Client: The target is an HPr family phosphocarrier protein from Oceanirhabdus: MNNKCMEVKIEKDLQMTEFIEISEKLSRFMSDVSLKHENKNGNMKSIISLMAMNLKMGDTVTIEAVGSDCEEAVEFVKGMIK

The starting minibinder is: GPAIEPVIEARGSSPPEARRRALRLADRILLARRGLDADDADDDDEFFALLRRNADSPRFRRLLDDADEPYIEVFTSGPNTYRVRIR

Backbone model:
């Protein structure tokens, strides 16, 4: 299966530069990566979609990646928000 | 309410690349609609450089403080081809 899903707690104050870096670097992955938070679902490769999620320290989010590099993609996002 | 939106097409060397290009195009359109002109971004590197130059801009921050979630619909329209509908 080329699916990976993980709940992650945001453990840092994410600033605009972190969101830009996440979106930019996720573009290098083959997987589609989405994020769910408070009934919102956004594609993490889109900077507009990512910012619309209004992510704050302390929020718990669900990361889902679908593709051949899905485990690496989830680990990358986890590393950026912990 | 519903509006007639242009359907914009993106192609790539693979389905993931075509989808990525469609999402980037949607981002460019949404930023332009909100007043941040991304027309001179020829590739992803230039696009993200533009975003970084504006990261501390009060205007850019106001774009992100809007309450409405963007509506981006990306769907396949053929091999390695994706279309984008946005509002």
């Amino acid at each position: 299966m080329n699916n990976k899903c993980m709940e992650v707690k945001i453990e840092k104050d994410l600033q605009m530069t972190e969101f830009i870096e996440i979106s930019e670097k996720l573009s290098r992955f083959m997987s589609d990566v989405s994020l769910k938070h408070e009934n919102k679902n956004g594609n993490m490769k889109s900077i507009i979609s990512l910012m619309a999620m209004n992510l704050k320290m302390g929020d718990t989010v669900t990361i889902e990646a679908v593709g051949s590099d899905c485990e690496e993609a989830v680990e990358f996002v986890k590393g950026m928000i912990k | 309410g519903p509006a007639i939106e242009p359907v914009i097409e993106a192609r790539g060397s693979s389905p993931p690349e075509a989808r990525r290009r469609a999402l980037r195009l949607a981002d460019r359109i949404l930023l332009a609609r909100r007043g941040l002109d991304a027309d001179d971004a020829d590739d992803d590197d230039e696009f993200f450089a533009l975003l970084r130059r504006n990261a501390d801009s009060p205007r850019f921050r106001r774009l992100l403080d809007d309450a409405d979630e963007p509506y981006i619909e990306v769907f396949t329209s053929g091999p390695n081809t994706y279309r984008v509908r946005i509002r």

Where do they meet?

Consultant: The binder's three helices face the target's helical stretches Met16 to Ser27 and Ile47 to Ala52, plus nearby strand and loop residues such as Asp32 and Ser46. All structures and binding effects here come from computation, not measurement. Each design edits the incumbent, the best binder so far.

Client: What is the expected effect of Leu23→Glu/Arg24→Gln/Phe48→Ile/Glu69→Trp? Leu23 touches target Asn43, Arg24 hydrogen-bonds to target Ser27 and the Lys45 backbone, Phe48 rests on target Ser23 and Glu24, and Glu69 is peripheral.

Consultant: It is expected to diminish binding greatly. No reliable pose emerges, and no single edit can be blamed.

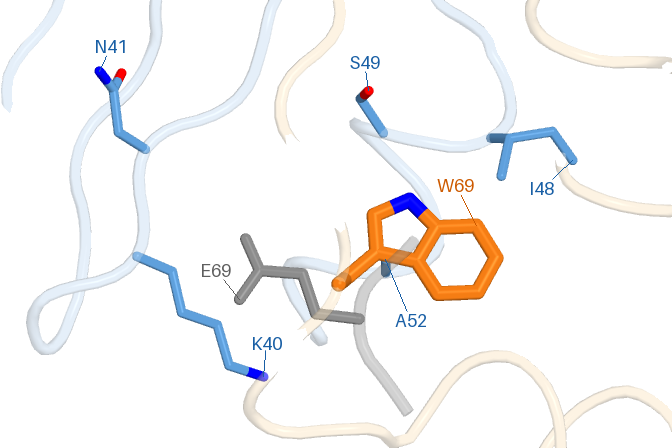
Glu69→Trp near target Lys40, Asn41, Ile48, Ser49 and Ala52, with the old side chain gray, the new orange and the target blue. Dashes in these pictures mark polar contacts in a single prediction; only those that persist from model to model count as bonds in the text.

Client: How would Asp44→Glu change the interaction? Asp44, in helix 2, has no steady target contact.

Consultant: It likely wouldn't change predicted binding. The longer acid just grazes target Ser27, while binder Arg24 loses its hydrogen bond there and binder Phe60 gains contact with target Met51.

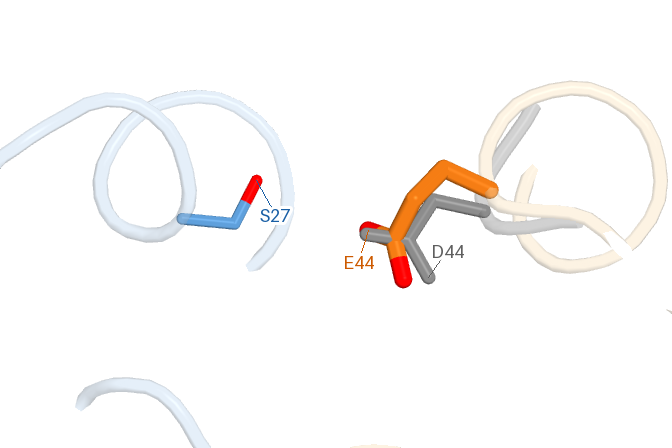
Asp44→Glu beside target Ser27.

Client: Claim: Leu23→His, replacing the helix 1 contact with target Asn43, beats the incumbent. Agree or disagree?

Consultant: Disagree; it is predicted to bind worse. Histidine still touches Asn43, so the contacts don't explain the loss. A polar ring may fit less well than leucine.

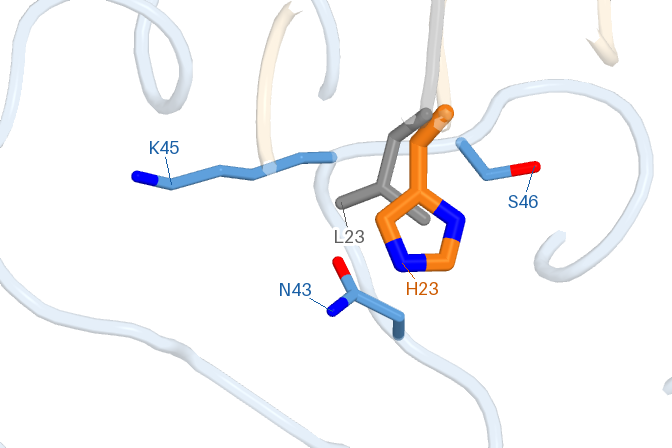
Leu23→His with target Asn43, Lys45 and Ser46.

Client: Say what Asp44→Thr does at that noncontacting position.

Consultant: It loosens the modelled interaction. Threonine makes no steady contact, and binder Leu23, Arg24 and Phe47 lose their hold on target Asn43, Ser27 and Ile47, respectively. Since glutamate is tolerated, the charge may matter, or threonine's branching may disturb the helix.

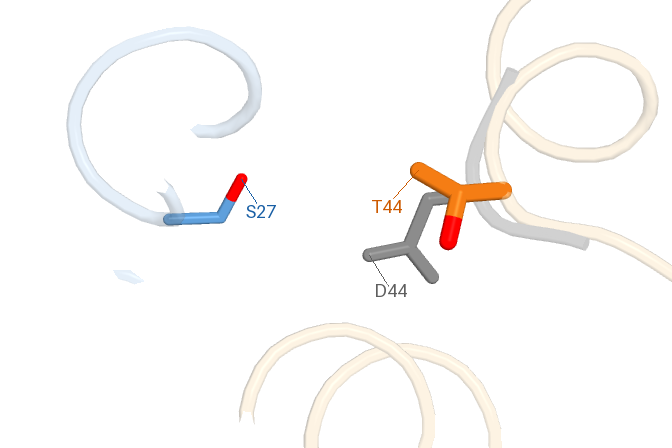
Asp44→Thr near target Ser27.

Client: Does Arg19→Lys/Asp68→Val make a weaker binder? Arg19 forms a salt bridge with target Asp32; Asp68, in helix 3, has no steady partner.

Consultant: Not weaker; predicted stronger, in fact, so this becomes the incumbent. Lysine preserves the salt bridge and valine adds no steady contact, leaving the source of the gain unclear.

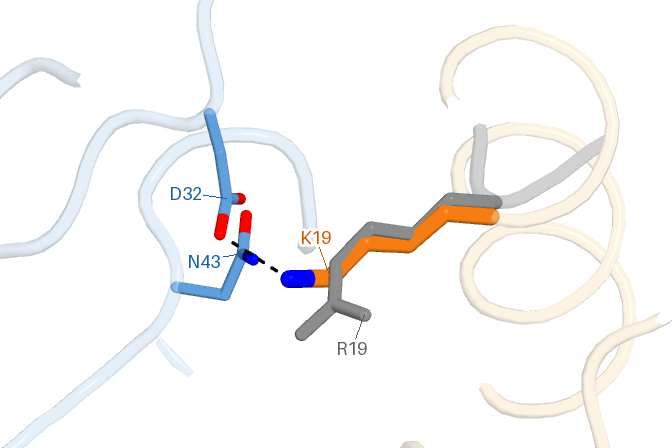
Arg19→Lys with target Asp32 and Asn43.

Client: Leu30→Ala/Val84→Ala: keep or toss? Leu30 lies against target Ile48; Val84, in strand 3, is off the interface.

Consultant: Either; predicted binding is about equal, so the incumbent stays. Alanine at 30 still reaches Ile48, and binder Leu63 picks up target Met51.

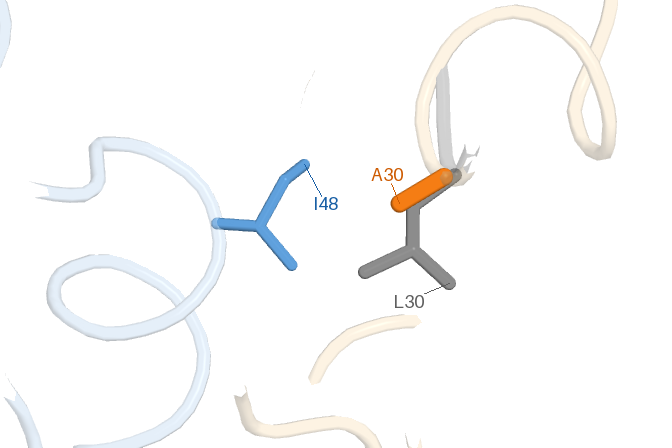
Leu30→Ala beside target Ile48.

Client: What should I expect from Ile8→Val/Pro16→Thr/Phe60→Leu/Asp65→Arg? Pro16 brushes target Met30 and Phe60 sits on target Met16; the others lack steady contacts.

Consultant: Expect enhanced binding; all four carry forward. Binder Thr16 meets target Asp32 and Leu60 retains target Met16, though binder Leu31 leaves target Ile48. Threonine may suit that polar neighbor, but its contribution isn't isolated.

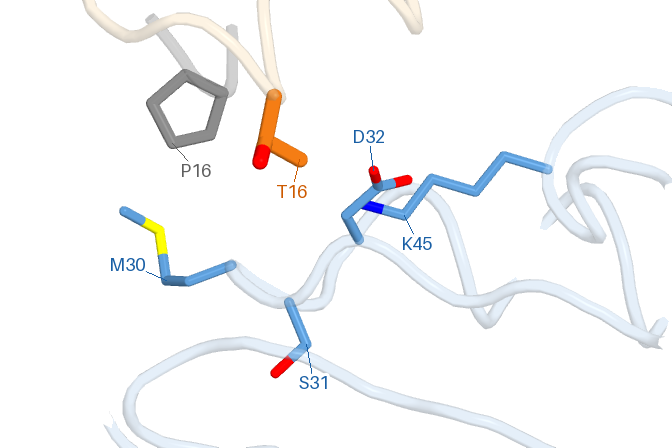
Pro16→Thr with target Met30, Ser31, Asp32 and Lys45.

Client: How would Asp27→Asn change things? Asp27, in helix 1, hydrogen-bonds to target Ser46 and the Ile47 backbone, and touches Ile48.

Consultant: It would greatly weaken predicted binding. Asparagine keeps the Ser46 bond, but its backbone bond moves to Ile48, and binder Thr16 and Arg20 lose target Asp32 and Lys45. The charge probably matters: backbone NH groups at the start of a helix, as here on the target, favor a carboxylate over a neutral amide.

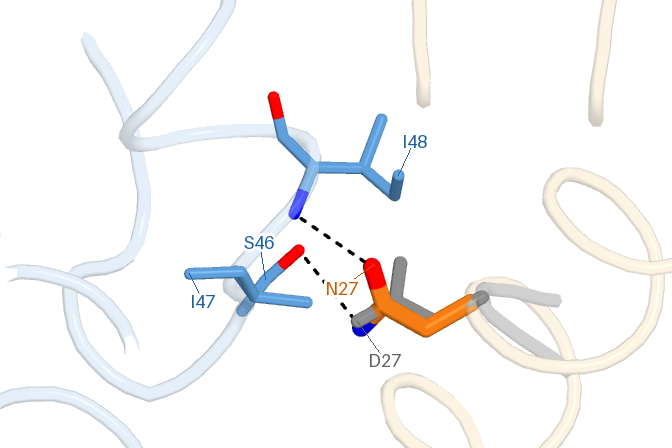
Asp27→Asn with target Ser46, Ile47 and Ile48.

Client: Claim: Lys19→Phe/Phe47→Trp binds better. Lys19 pairs with target Asp32, and Phe47 leans on target Ile47. Agree?

Consultant: Disagree; it binds far worse in the prediction. Phe19 contacts target Asn43 but cannot form the salt bridge, Trp47 only skims target Ile47, and binder Arg24 loses the target Lys45 backbone. Lost charge pairing, excess bulk or both could be responsible.

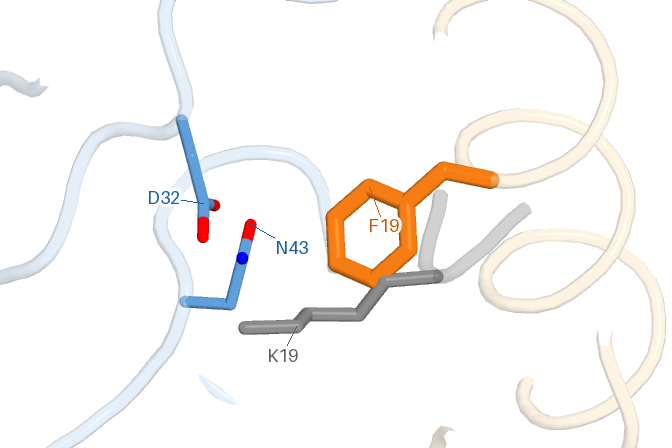
Lys19→Phe with target Asp32 and Asn43.

Client: Say what Arg61→Gln/Tyr71→Phe does. Arg61 touches target Met16, and Tyr71 touches target Ile48.

Consultant: Nothing notable; the modelled interaction holds, and the incumbent stays. Both contacts fade, but binder Leu31 and Pro70 engage target Ile48 and Ala52, and binder Asp27 adds a bond to the Ile48 backbone, perhaps compensating.

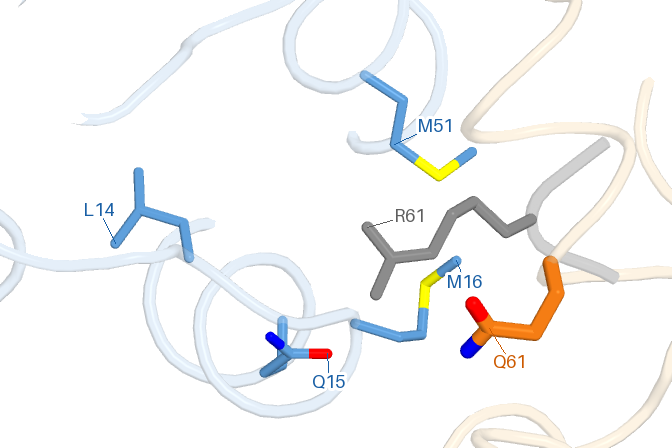
Arg61→Gln near target Leu14, Gln15, Met16 and Met51.

Client: Does Arg24→Asn weaken the binder? Arg24 hydrogen-bonds to target Ser27 and the Lys45 backbone.

Consultant: Yes, it is a weaker binder as modelled. Asparagine is probably too short to reach either partner, and a new hydrogen bond from binder Tyr71 to target Ser49 doesn't make up for that.

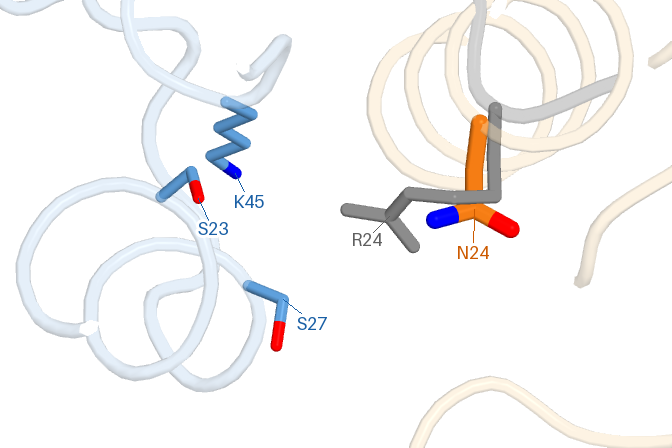
Arg24→Asn with target Ser23, Ser27 and Lys45.

Client: Pro70→Ile: keep or toss? This loop proline has no steady target contact in the incumbent.

Consultant: Keep; predicted binding improves, giving a new incumbent. Isoleucine settles against target Ile48, binder Asp27 bonds to that residue's backbone, and binder Leu63 and Leu64 meet target Met51 and Phe19. Fuller coverage of this hydrophobic surface is the likely reason.

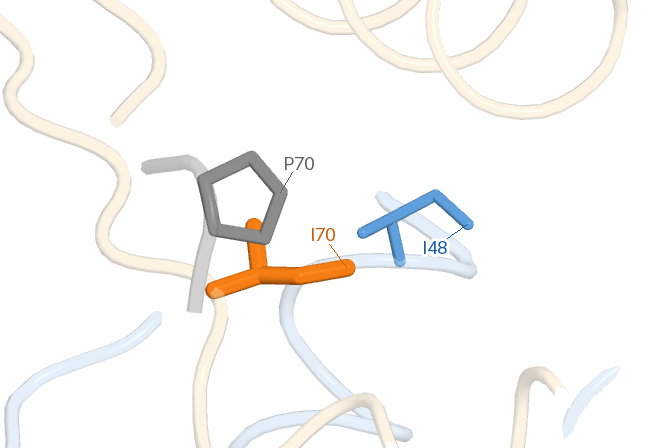
Pro70→Ile beside target Ile48, with the old binder laid onto the new pose.

Client: What is the expected effect of Ala55→Arg? This loop alanine lightly touches target Met16, Thr17 and Ile20.

Consultant: Essentially no effect is expected, so it isn't adopted. Arginine lies against Met16, but its charge finds no partner, which may be why the extra length earns nothing.

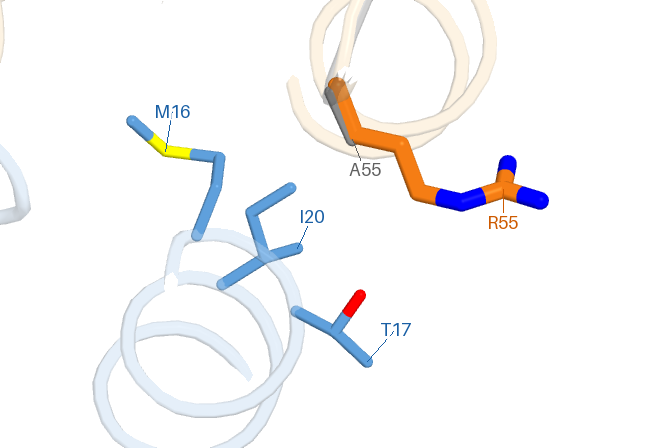
Ala55→Arg with target Met16, Thr17 and Ile20.

Client: How would Leu30→Ala alone change the interaction? Leu30 still touches target Ile48.

Consultant: It likely wouldn't change predicted binding, and the incumbent stands. Alanine keeps that contact, though a backbone hydrogen bond between binder Val68 and target Lys40 disappears. Leucine's bulk again seems dispensable.

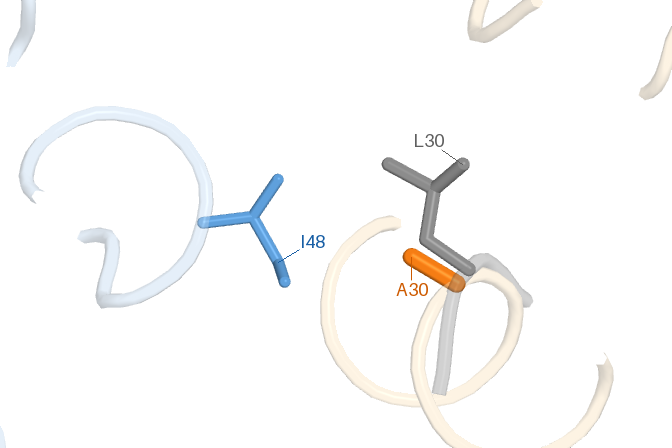
Leu30→Ala next to target Ile48.

Client: Claim: Leu51→Ile/Ile72→Leu is the better binder. Leu51 covers target Ile20 and Ile47; Ile72, in strand 2, covers target Ile48 and Ser49. Agree?

Consultant: Disagree; it is computed to bind worse. Ile51 trades target Ile20 for Met16, and Leu72 only grazes target Ser46 and Ser49. The pose shifts, putting binder Lys19 near the like-charged target Lys45. Both edits preserve hydrophobicity, so shape probably matters at one position or both.

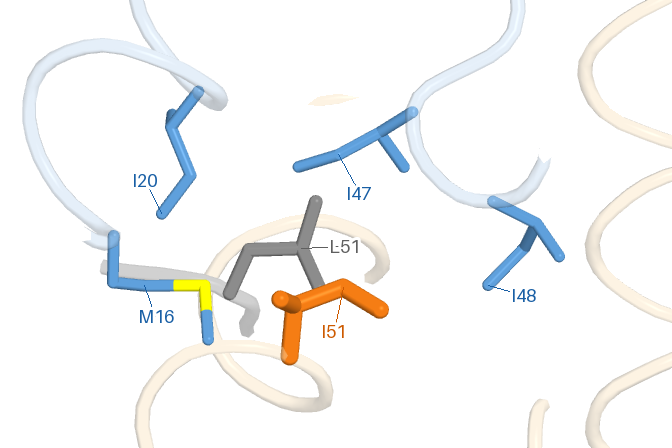
Leu51→Ile with target Met16, Ile20, Ile47 and Ile48.

Client: Say what Pro6→Val does. Pro6 sits in strand 1, away from the target.

Consultant: It tightens the predicted interaction and becomes the incumbent. Valine makes no target contact either, so the interface offers no explanation. It may steady the binder's fold, since valine suits strands better than proline.

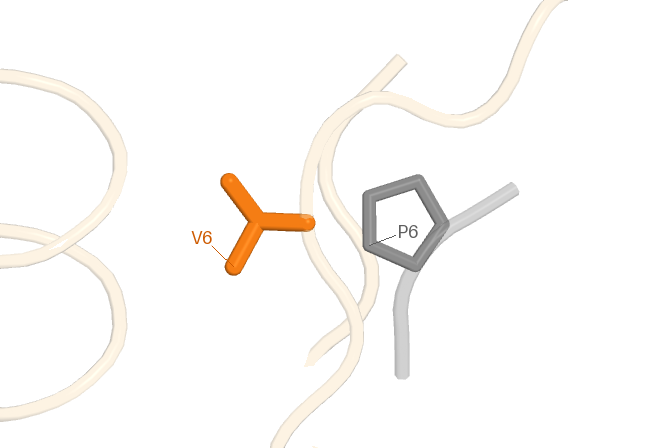
Pro6→Val, with no target residue close enough to draw.

Client: Does Thr16→Glu/Arg24→Lys/Ala55→Glu/Leu63→Ile weaken binding? In order, the old residues contact target Asp32, Ser27, Met16 and Met51.

Consultant: Yes, the prediction is much weaker. The pose shifts: Glu16 moves to target Met30, Lys24 loses the Ser27 bond, and Ile63 leaves Met51, although Glu55 hydrogen-bonds to the Met16 backbone. Binder Asp44 also ends up near target Glu24. Repulsion between acids and lost contacts may both contribute, but the edits can't be separated.

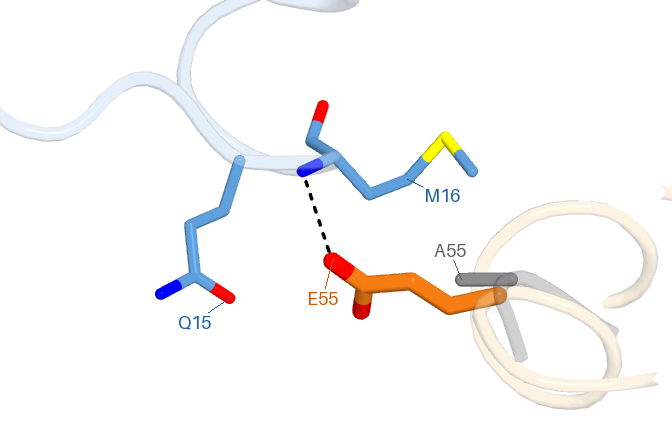
Ala55→Glu with target Gln15 and Met16, the old binder laid onto the new pose.

Client: Which design is best overall?

Consultant: The one carrying Pro6→Val/Ile8→Val/Pro16→Thr/Arg19→Lys/Phe60→Leu/Asp65→Arg/Asp68→Val/Pro70→Ile. It has a confidently modelled interface and is predicted to bind far better than the start: GPAIEVVVEARGSSPTEAKRRALRLADRILLARRGLDADDADDDDEFFALLRRNADSPRLRRLLRDAVEIYIEVFTSGPNTYRVRIR

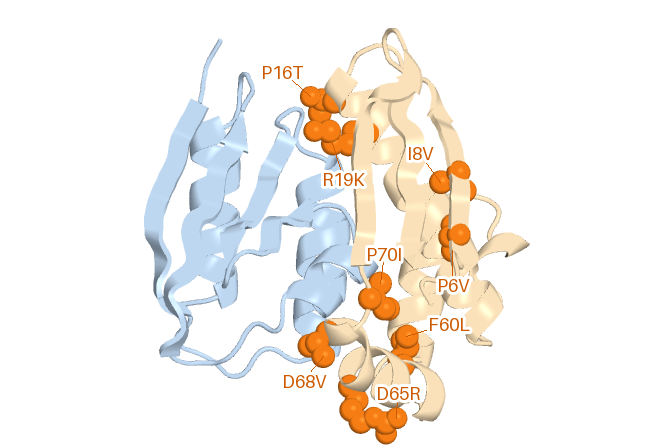
The final complex, target pale blue and binder pale orange, with side chains that differ from the start as orange spheres.

Client: So what does this target want from a binder?

Consultant: The predictions favor polar anchors on helix 1: above all Asp27, facing target Ser46 and the Ile47 backbone, then the long Arg24 reaching target Ser27, and a positive residue at 19 for target Asp32. Leucine is preferred over histidine at 23, beside target Asn43.

They also favor closely fitted hydrophobic side chains: binder Ile70 and Ile72 on target Ile48, Leu51 on target Ile20 and Ile47, Leu60 on target Met16, and Leu63 and Leu64 on target Met51. Of these, only Ile70 is supported by a lone edit. Away from the interface, valine is preferred at 6, while 30 tolerates alanine and 55 arginine.

They argue against neutralizing Asp27, shortening Arg24 or putting threonine at 44. On the weaker evidence of combined edits, avoid aromatics at 19, extra bulk at 47, an acid at 16 near target Asp32, and leucine–isoleucine swaps at 51, 63 and 72.